# Mutating a minibinder against the ferric uptake regulation protein

The target was the ferric uptake regulation protein from Myxococcia: MAHEAELKALTGYLEKNHLKQTKQRELILHSFLAANRHLTSEDLYQTVREEYPNIGYTTVYRTMKLLVEAGLAAERHFDDGITRYEVEQGHHDHLVCIECGKIQEFGSSEIEEIQNEIARRHSFRIKRHRHELYGHCSSCQDEAP

The starting design was a helical minibinder of 73 residues: SAVKKLIRILEKAEPTDGKYIEAMFEFWEAAADEDEEPDEELEEELEEAMDRAFERYLRAKARRRRRRRRRRR

Structure prediction before any mutation:
């Protein structure tokens, strides 16, 4: 049910690259997606071992690299030299209320089509995009005339 | 072999920094990019060595936190 599309994507990537899907990889994927925040491999390892004590750190580390290759995770590199991961959604589009600070995520296939057209014209491969639209949420509109 | 040498280095390692752990994985991945058949047994041995090195890192990290608490007394 939850995360079924991501699990299928991982499985498809693994099969394409002649790699075996394992229960450990599925558990790591589930834990990563459920956390839905920036994590190091160490952070994720500590979380996963609470439910699966026999998990090895190498398995967690290598699975995160596989998730990046499969397009399910994005790497972030900070000044401390430690890699952090976040869920790669393909769409990191936000509606940001400038009054109360509320943030809503959105996605549009129409915007994606336009972006792909532009990229094609420039011989450019899009890996991801991020839009931030600033305005007023419904609550803040109701308060204003 | 390069993998066997890495395993011996890992068995003696006392990592104090997460950057060291990541550097060791990066070195391993670069070595694995060769177009040669993988030695599955040797790869498992390397994984175990990496996991043991990481556990030593965790224990050392915990010991440093305990020493800091005791010095406050």
């Amino acid at each position: 049910m939850a995360h079924e599309a991501e699990l299928k994507a991982l499985t498809g990537y693994l099969e394409k690259n002649h790699l075996k899907q394992t229960k450990q990889r599925e558990l790591i994927l589930h834990s990563f997606l459920a956390a839905n925040r920036h994590l190091t491999s160490e952070d994720l390892y500590q979380t996963v071992r609470e439910e699966y004590p026999n998990i090895g750190y190498t398995t967690v580390y290598r699975t995160m690299k596989l998730l990046v290759e499969a397009g399910l995770a994005a790497e972030r590199h900070f000044d401390d030299g430690i890699t952090r991961y976040e869920v790669e959604q393909g769409h990191h589009d936000h509606l940001v209320c400038i009054e109360c600070g509320k943030i809503q995520e959105f996605g549009s296939s129409e915007i994606e089509e336009i972006q792909n057209e532009i990229a094609r014209r420039h011989s450019f491969r899009i890996k991801r995009h991020r839009h931030e639209l600033y305005g007023h949420c419904s609550s803040c509109q109701d308060e204003a005339p | 072999s390069a993998v066997k040498k890495l395993i011996r280095i890992l068995e003696k390692a006392e990592p104090t920094d997460g950057k060291y752990i990541e550097a060791m994985f990066e070195f391993w991945e670069a070595a694995a990019d060769e177009d040669e058949e993988p030695d599955e047994e040797l790869e498992e041995e390397l994984e175990e060595a990496m996991d043991r090195a990481f556990e030593r890192y965790l224990r050392a990290k915990a010991r440093r936190r305990r020493r800091r608490r005791r010095r406050r007394r």

The target site centered on the helical residues Y57, T58 and Y61. Around them lay acidic E42, aromatic Y45, basic R49, R62 and K65, and a loop spanning D80 to T83. The binder met this surface with helices 2 and 3. Both chains had a Y57, so the two need to be kept apart.

All structures and changes in binding described here were computed, and none was checked by experiment. Each candidate was built from and compared with the current lead, initially the starting design.

## W28D

W28D was disfavored by the calculation. From helix 2, the tryptophan had rested against target T58 and R62, whereas the mutant could not be placed reliably. Aspartate might seem a natural partner for arginine, but the cost of stripping water from a short, charged side chain may have outweighed any attraction.

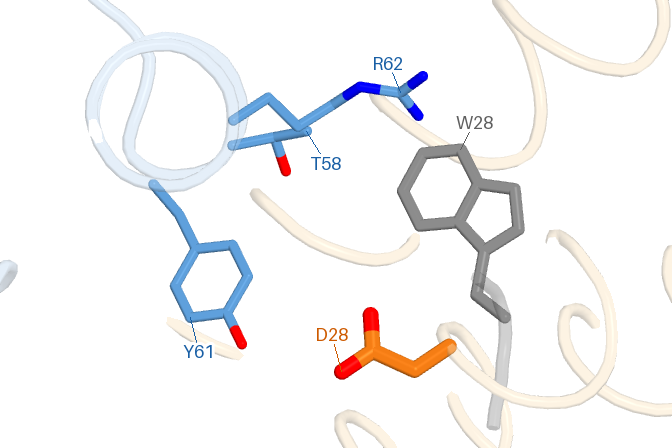
W28D is overlaid on the earlier pose, with the old side chain gray, the new one orange, and target T58, Y61 and R62 blue. In every panel, a dashed line is a polar contact in that particular model; the text counts only contacts that most of the models share.

## E29L/E43R/E47I/E55R

E29L/E43R/E47I/E55R was predicted to be neutral and was not kept. On helix 2, L29 settled against target Y61 and R62, and binder E26 gained interactions with target Y61 and K65. On helix 3, I47 still touched target T58, and R43 had no lasting partner. The gains may have been offset elsewhere: E55R removed a hydrogen bond to target Y45 and a salt bridge to target R49, and binder W28 lost its packing against target R62.

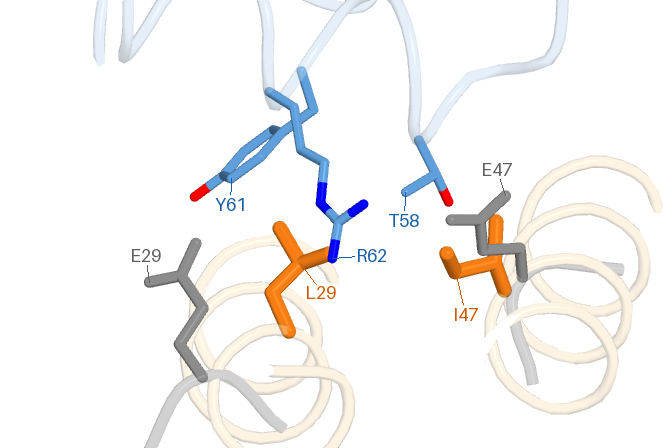
E29L and E47I appear with target T58, Y61 and R62, with the old binder overlaid on the new pose.

## E22Y/F54H/E55Q

E22Y/F54H/E55Q gave a large predicted loss. Binder E22, on helix 2, had hydrogen-bonded to the backbone and side chain of target T83, while F54, on helix 3, had lain against target E42, Y45 and Y57. The mutations reduced that nonpolar surface and removed the charges at binder positions 22 and 55. With no trustworthy complex, their effects could not be separated.

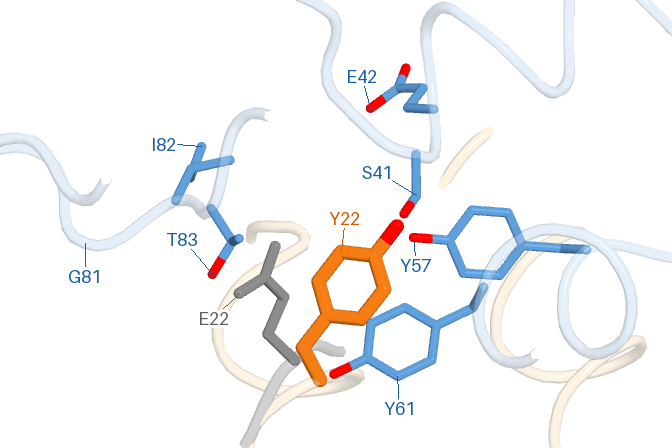
E22Y is overlaid on the earlier pose near target Y57, Y61, G81, I82 and T83.

## I21V/F25N/F54R/E55R

I21V/F25N/F54R/E55R scored far below the current lead. Binder I21, F25 and F54 had all gathered around target Y57, with F25 also reaching from helix 2 to target T58 and Y61. Exchanging both phenylalanines for polar or charged residues plausibly dismantled this hydrophobic cluster, although no dependable pose emerged to show it.

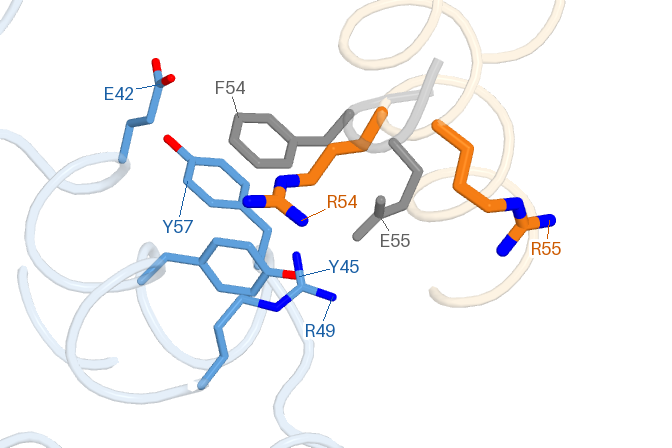
F54R and E55R are overlaid on the earlier pose beside target E42, Y45, R49 and Y57.

## F25Q/F54Y

The calculation strongly disfavored F25Q/F54Y. Both binder phenylalanines around target Y57 were again replaced, and the binding geometry became uncertain. Glutamine put an amide in place of a nonpolar ring, while tyrosine added a hydroxyl that would need room and a partner. Either could have been costly.

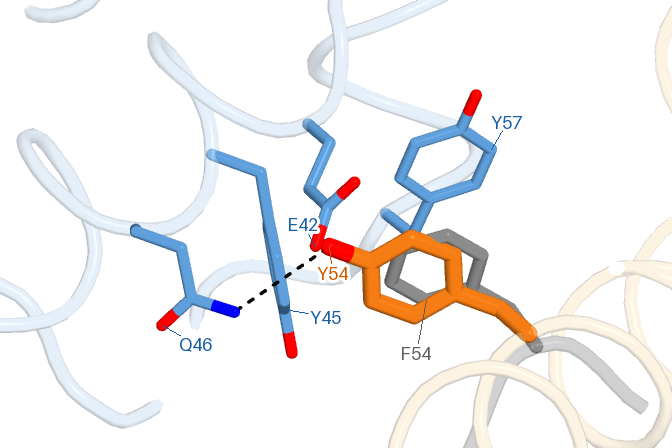
F54Y is shown with target E42, Y45, Q46 and Y57.

## F25M/D51H/K61Y

F25M/D51H/K61Y ranked far worse and yielded no reliable complex. On helix 3, D51 had hydrogen-bonded to the backbone of target Y57 and T58 and to the T58 side chain, and binder K61 had formed a salt bridge with target E42. Aspartate is well suited to accepting bonds from exposed amides at the start of a helix, a role histidine would probably fill poorly. Methionine kept binder position 25 hydrophobic, but no mutation's share was isolated.

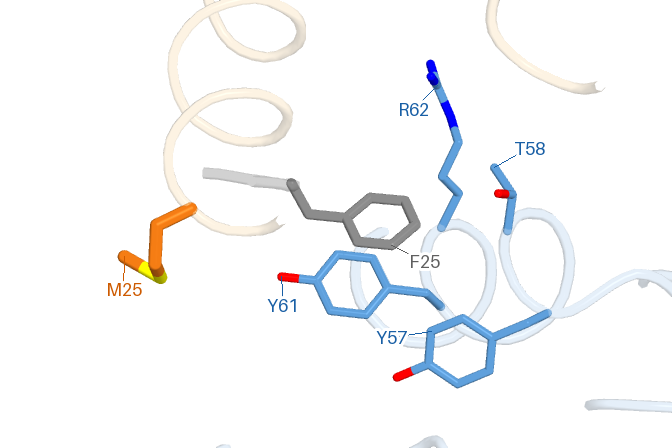
F25M is overlaid on the earlier pose with target Y57, T58, Y61 and R62.

## Y57L

Y57L, on binder helix 3, was predicted to be deleterious. The tyrosine had hydrogen-bonded to target E42, which a leucine side chain cannot do. The mutant's placement was uncertain, but this single change suggested that the tyrosine was useful beside that carboxylate.

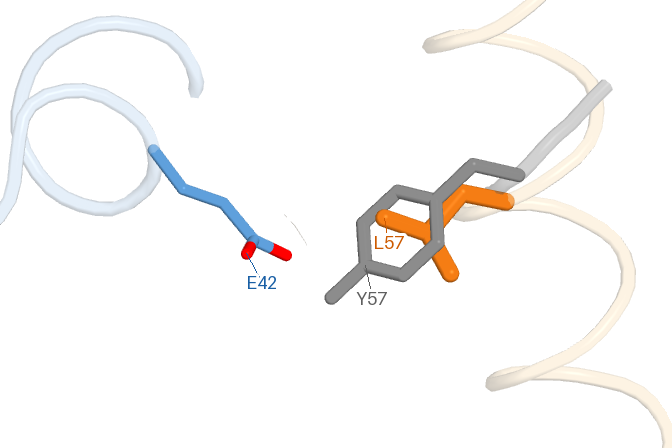
Binder mutation Y57L is shown beside target E42.

## E47K

E47K produced a predicted gain and became the current lead. This helix 3 position leaned on target T58 both before and after, so the contacts did not explain the gain. Lysine's long aliphatic stem can supply such packing while leaving its charge in water.

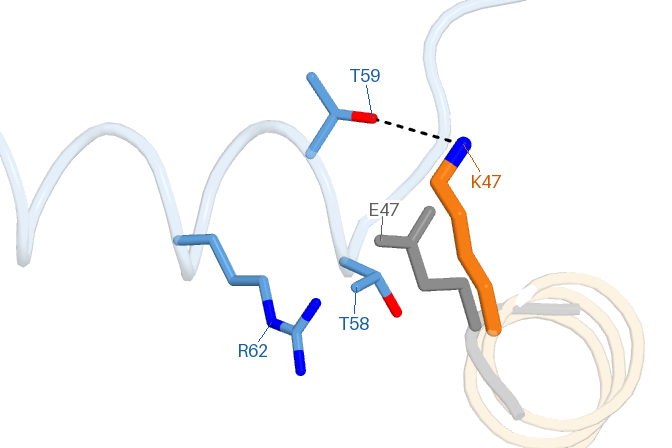
E47K is shown with target T58, T59 and R62.

## F25Y/F54L/Y57D/K61R

F25Y/F54L/Y57D/K61R scored far below the E47K lead, with no convincing pose. It altered both binder rings that packed around target Y57, as well as the lysine paired with target E42. It also replaced binder Y57, another partner of that glutamate, with an acid. Charge repulsion was one plausible cause among several.

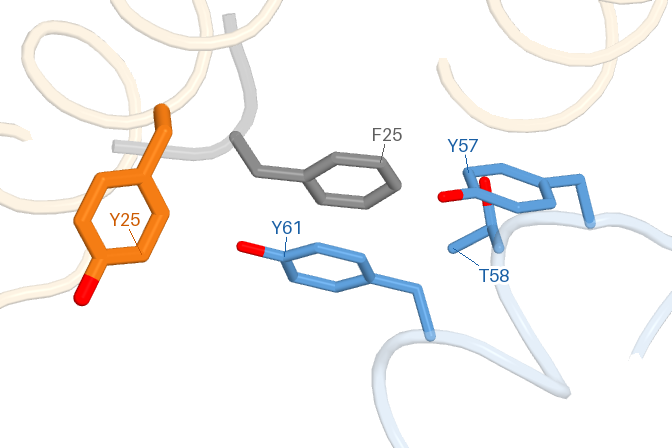
F25Y is overlaid on the earlier pose against target Y57, T58 and Y61.

## G18W/K47H/D51Q

A large predicted loss followed G18W/K47H/D51Q. Binder G18, on helix 2, had made no persistent contact, while K47 and D51 had both engaged target T58. Glutamine is longer than aspartate and uncharged, so it may have failed to reproduce the bonds to the target backbone. The complex was too uncertain to confirm this or to judge the other mutations.

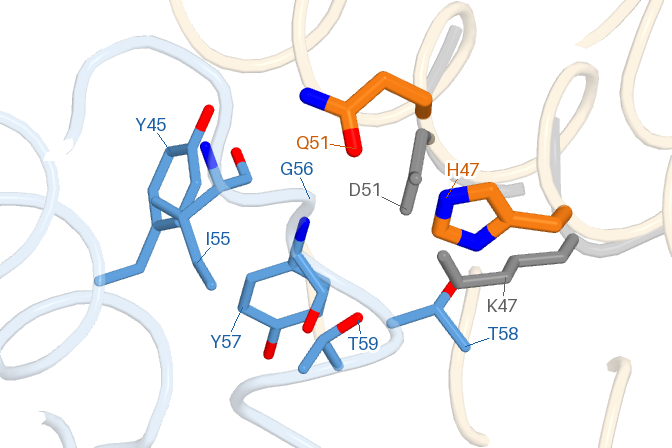
D51Q and K47H are overlaid on the earlier pose near target G56, Y57, T58 and T59.

## G18Y/K19R/I21V

G18Y/K19R/I21V was favored by the calculation, and all three helix 2 mutations were carried forward. Where glycine had offered no side chain, Y18 nestled against target T40, E42 and I82, hydrogen-bonding to target Y57 and to the backbone of target S41 and E42. Binder position 19 shifted its packing from target G81 to I82, while the shorter V21 lost touch with target Y57.

Elsewhere, binder E29 and E43 gained salt bridges to target R62, and binder L58 drew away from target E42 and Y45. The tyrosine's new network was an appealing explanation, though it was not tested alone.

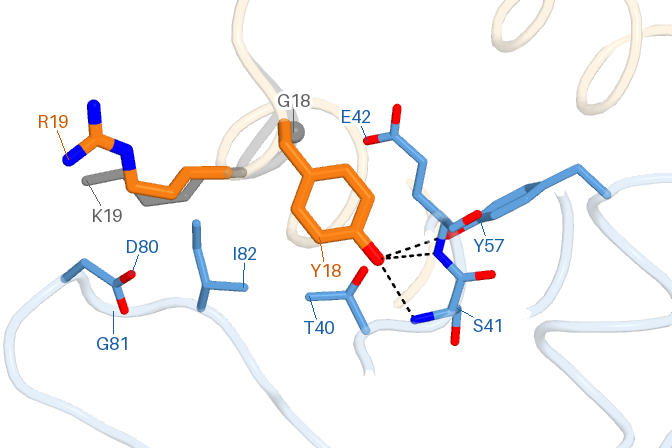
G18Y and K19R are shown with target T40, S41, E42, Y57, G81 and I82.

## Y18T/K47T/D51Q/Y57H

Y18T/K47T/D51Q/Y57H was predicted to be strongly deleterious, and its pose was unresolved. Threonine was probably too short to span the surface that binder Y18 had covered. The other mutations changed the binder's partners for target T58, the adjoining backbone and E42, so several attachments may have weakened together.

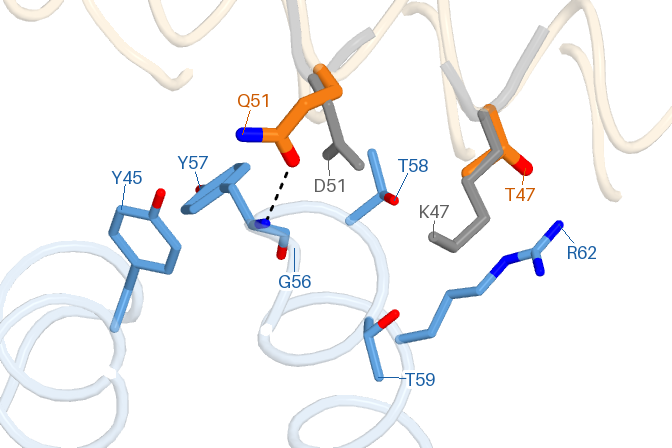
D51Q and K47T are shown near target G56, Y57, T58, T59 and R62.

## E34L/E43Y/R71P

E34L/E43Y/R71P ranked far worse than the current lead. On helix 3, E43 had formed a salt bridge with target R62, which Y43 only grazed. Binder positions 34 and 71 had no stable target contact before or after. They might have acted through the fold, since proline interrupts backbone hydrogen bonding and R71P fell within helix 3.

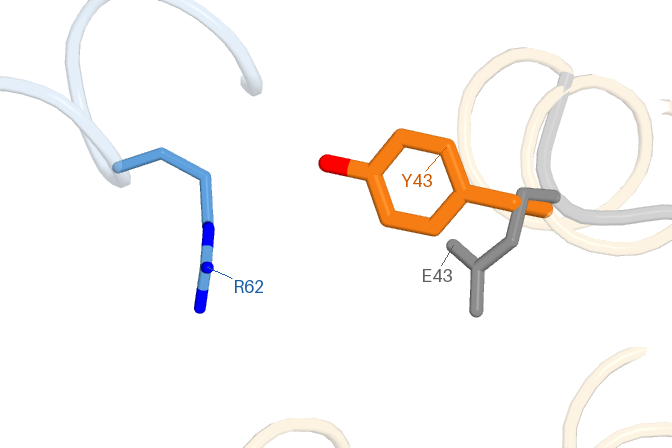
E43Y is shown beside target R62.

## E43Y

On its own, E43Y gave a predicted loss. The salt bridge to target R62 again gave way to a glancing contact, suggesting that the charge pair mattered in this lead. Because the loss was smaller than the preceding one, E34L, R71P or both had probably added a penalty.

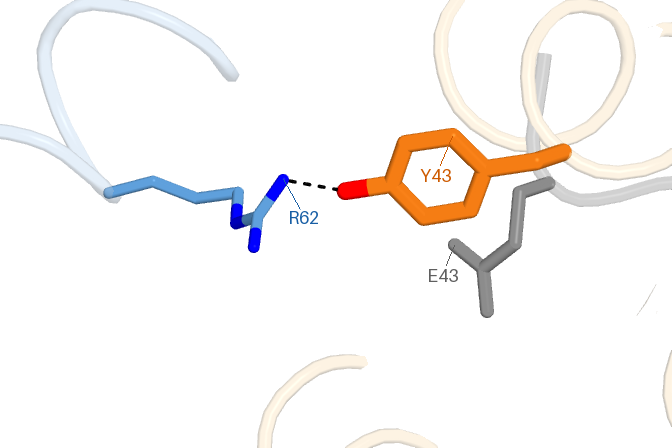
The single mutation E43Y is shown with target R62.

## Y20E/F25M

Y20E/F25M scored above the current lead and replaced it. On helix 2, position 20 stayed out of the interface, while M25 preserved the packing against target Y57, T58 and Y61. Binder R19 gained a hydrogen bond to the backbone of target D80, and binder V21 and D51 settled against target Y57 and T58, respectively. Binder E43 lost its bridge to target R62, and binder K47 left target T58.

Flexible methionine may have allowed this adjustment, although Y20E could also have contributed. The result pointed toward D51H or K61Y as the source of the earlier loss with F25M/D51H/K61Y.

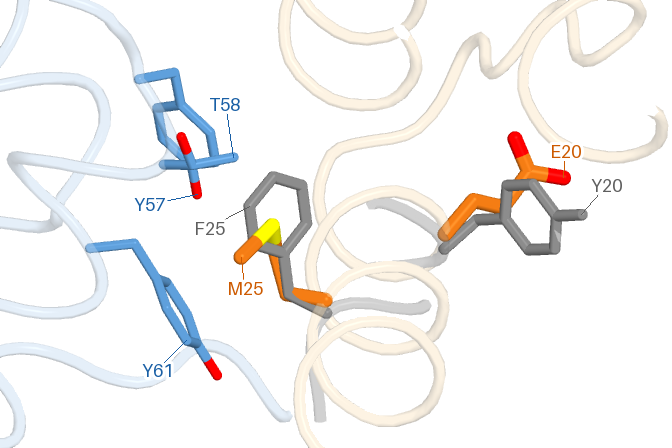
F25M and Y20E are shown with target Y57, T58 and Y61.

## A32E

A32E left the ranking essentially unchanged and was not adopted. On helix 2, alanine had only brushed target R62, whereas glutamate formed a salt bridge with it. Binder Y18 and M50 also gained packing against target Y57. Exposed charge pairs often do little more than repay the cost of displacing water, which may be why the added contacts brought no predicted benefit.

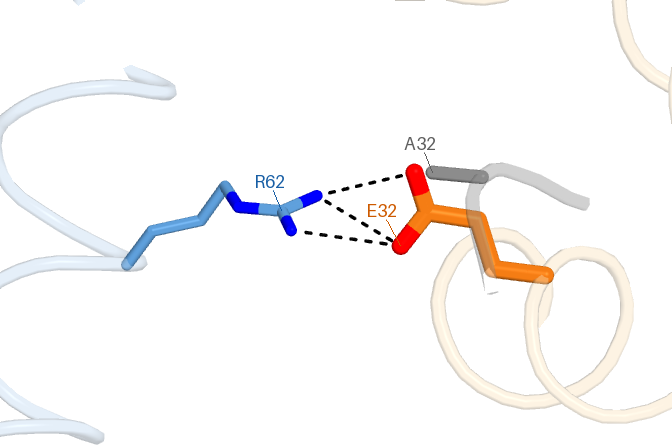
A32E is shown beside target R62.

## K4R/E11R/A32E/E43Y

K4R/E11R/A32E/E43Y was predicted to be beneficial and became the current lead. Binder E32 again paired with target R62, and binder Y18 and M50 again met target Y57. Positions 4 and 11, on helix 1, and position 43 made no sustained target contact before or after.

The new contacts matched those of the neutral A32E candidate and so did not account for the gain. E43Y may have been tolerated here because binder E43 no longer had a salt bridge to lose.

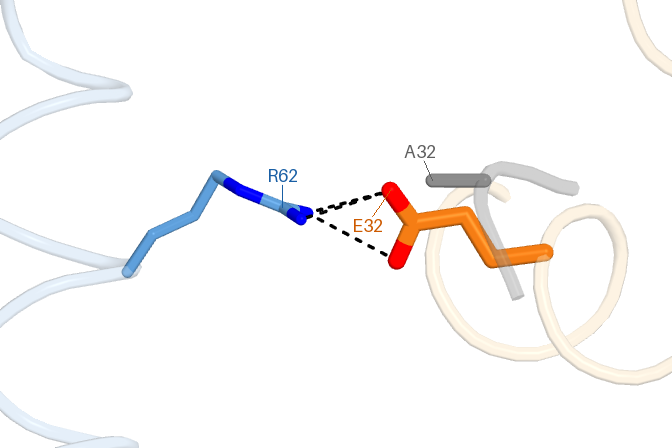
A32E appears with target R62, with the old binder overlaid on the new pose.

## W28V/D33A/E41A

W28V/D33A/E41A ranked better and was kept. Binder W28 had covered target T58 and R62, whereas V28 only skimmed the arginine. Binder E29 now lay against target R62 and formed a salt bridge with it. Binder K47 regained packing against target T58 as binder M50 and D51 lost theirs.

Positions 33 and 41, on helices 2 and 3, remained outside the interface, where alanine may have helped by favoring helical structure. No mutation could be credited alone, but the tryptophan was evidently dispensable here. The W28D loss may therefore have reflected the aspartate more than the missing ring.

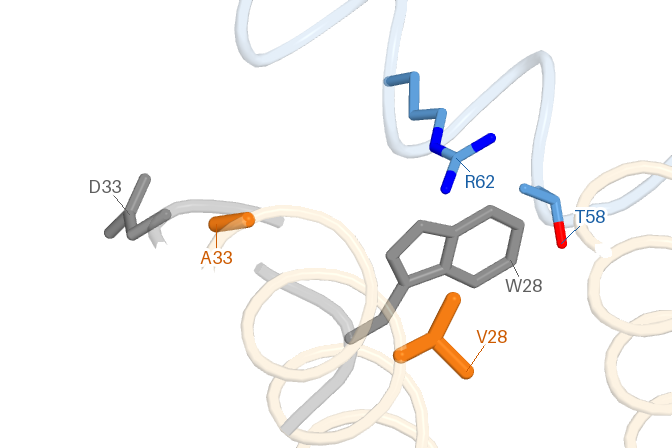
W28V and D33A are shown with target T58 and R62.

## The resulting design

That candidate was the best overall and ranked far better than the start. It carried K4R/E11R/G18Y/K19R/Y20E/I21V/F25M/W28V/A32E/D33A/E41A/E43Y/E47K.

Its sequence was: SAVRKLIRILRKAEPTDYREVEAMMEFVEAAEAEDEEPDEALYEELKEAMDRAFERYLRAKARRRRRRRRRRR

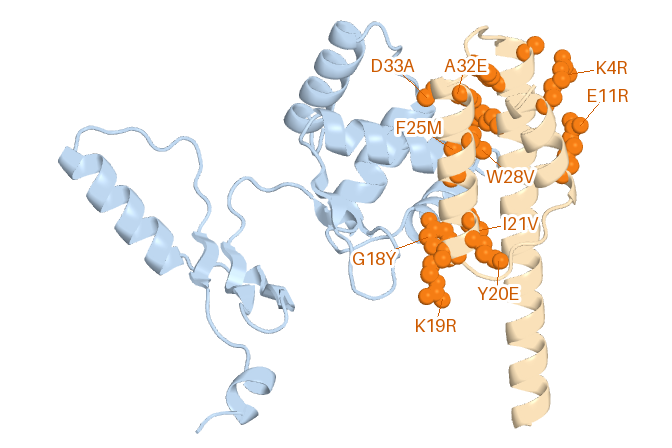
The whole final complex is shown with the target pale blue, the binder pale orange, and side chains that differ from the start as orange spheres.

## What this target wants from a binder

The predictions favored a hydrophobic cluster around target Y57, supplied by binder V21, M25, M50 and F54. Position 25 accommodated phenylalanine or methionine. Every candidate that made it more polar or replaced F54 ranked far worse, although each carried several mutations.

Around this cluster, the favored designs hydrogen-bonded to the target backbone. Binder Y18 reached target E42, R19 reached target D80, E22 reached target T83, and D51 reached target Y57 and T58. A tyrosine at position 18 and carboxylates at 22 and 51 looked especially worth preserving.

At the edges, the predictions favored complementary polar groups: binder Y57 and K61 facing target E42, binder E26 facing target Y61, and binder E29 and E32 facing target R62. An extra salt bridge did not guarantee a predicted gain, however. The calculations argued against aspartate at binder position 28, replacing binder Y57, and tyrosine at 43 while the glutamate there was paired with target R62. More tentatively, they also argued against replacing D51 or putting proline in helix 3.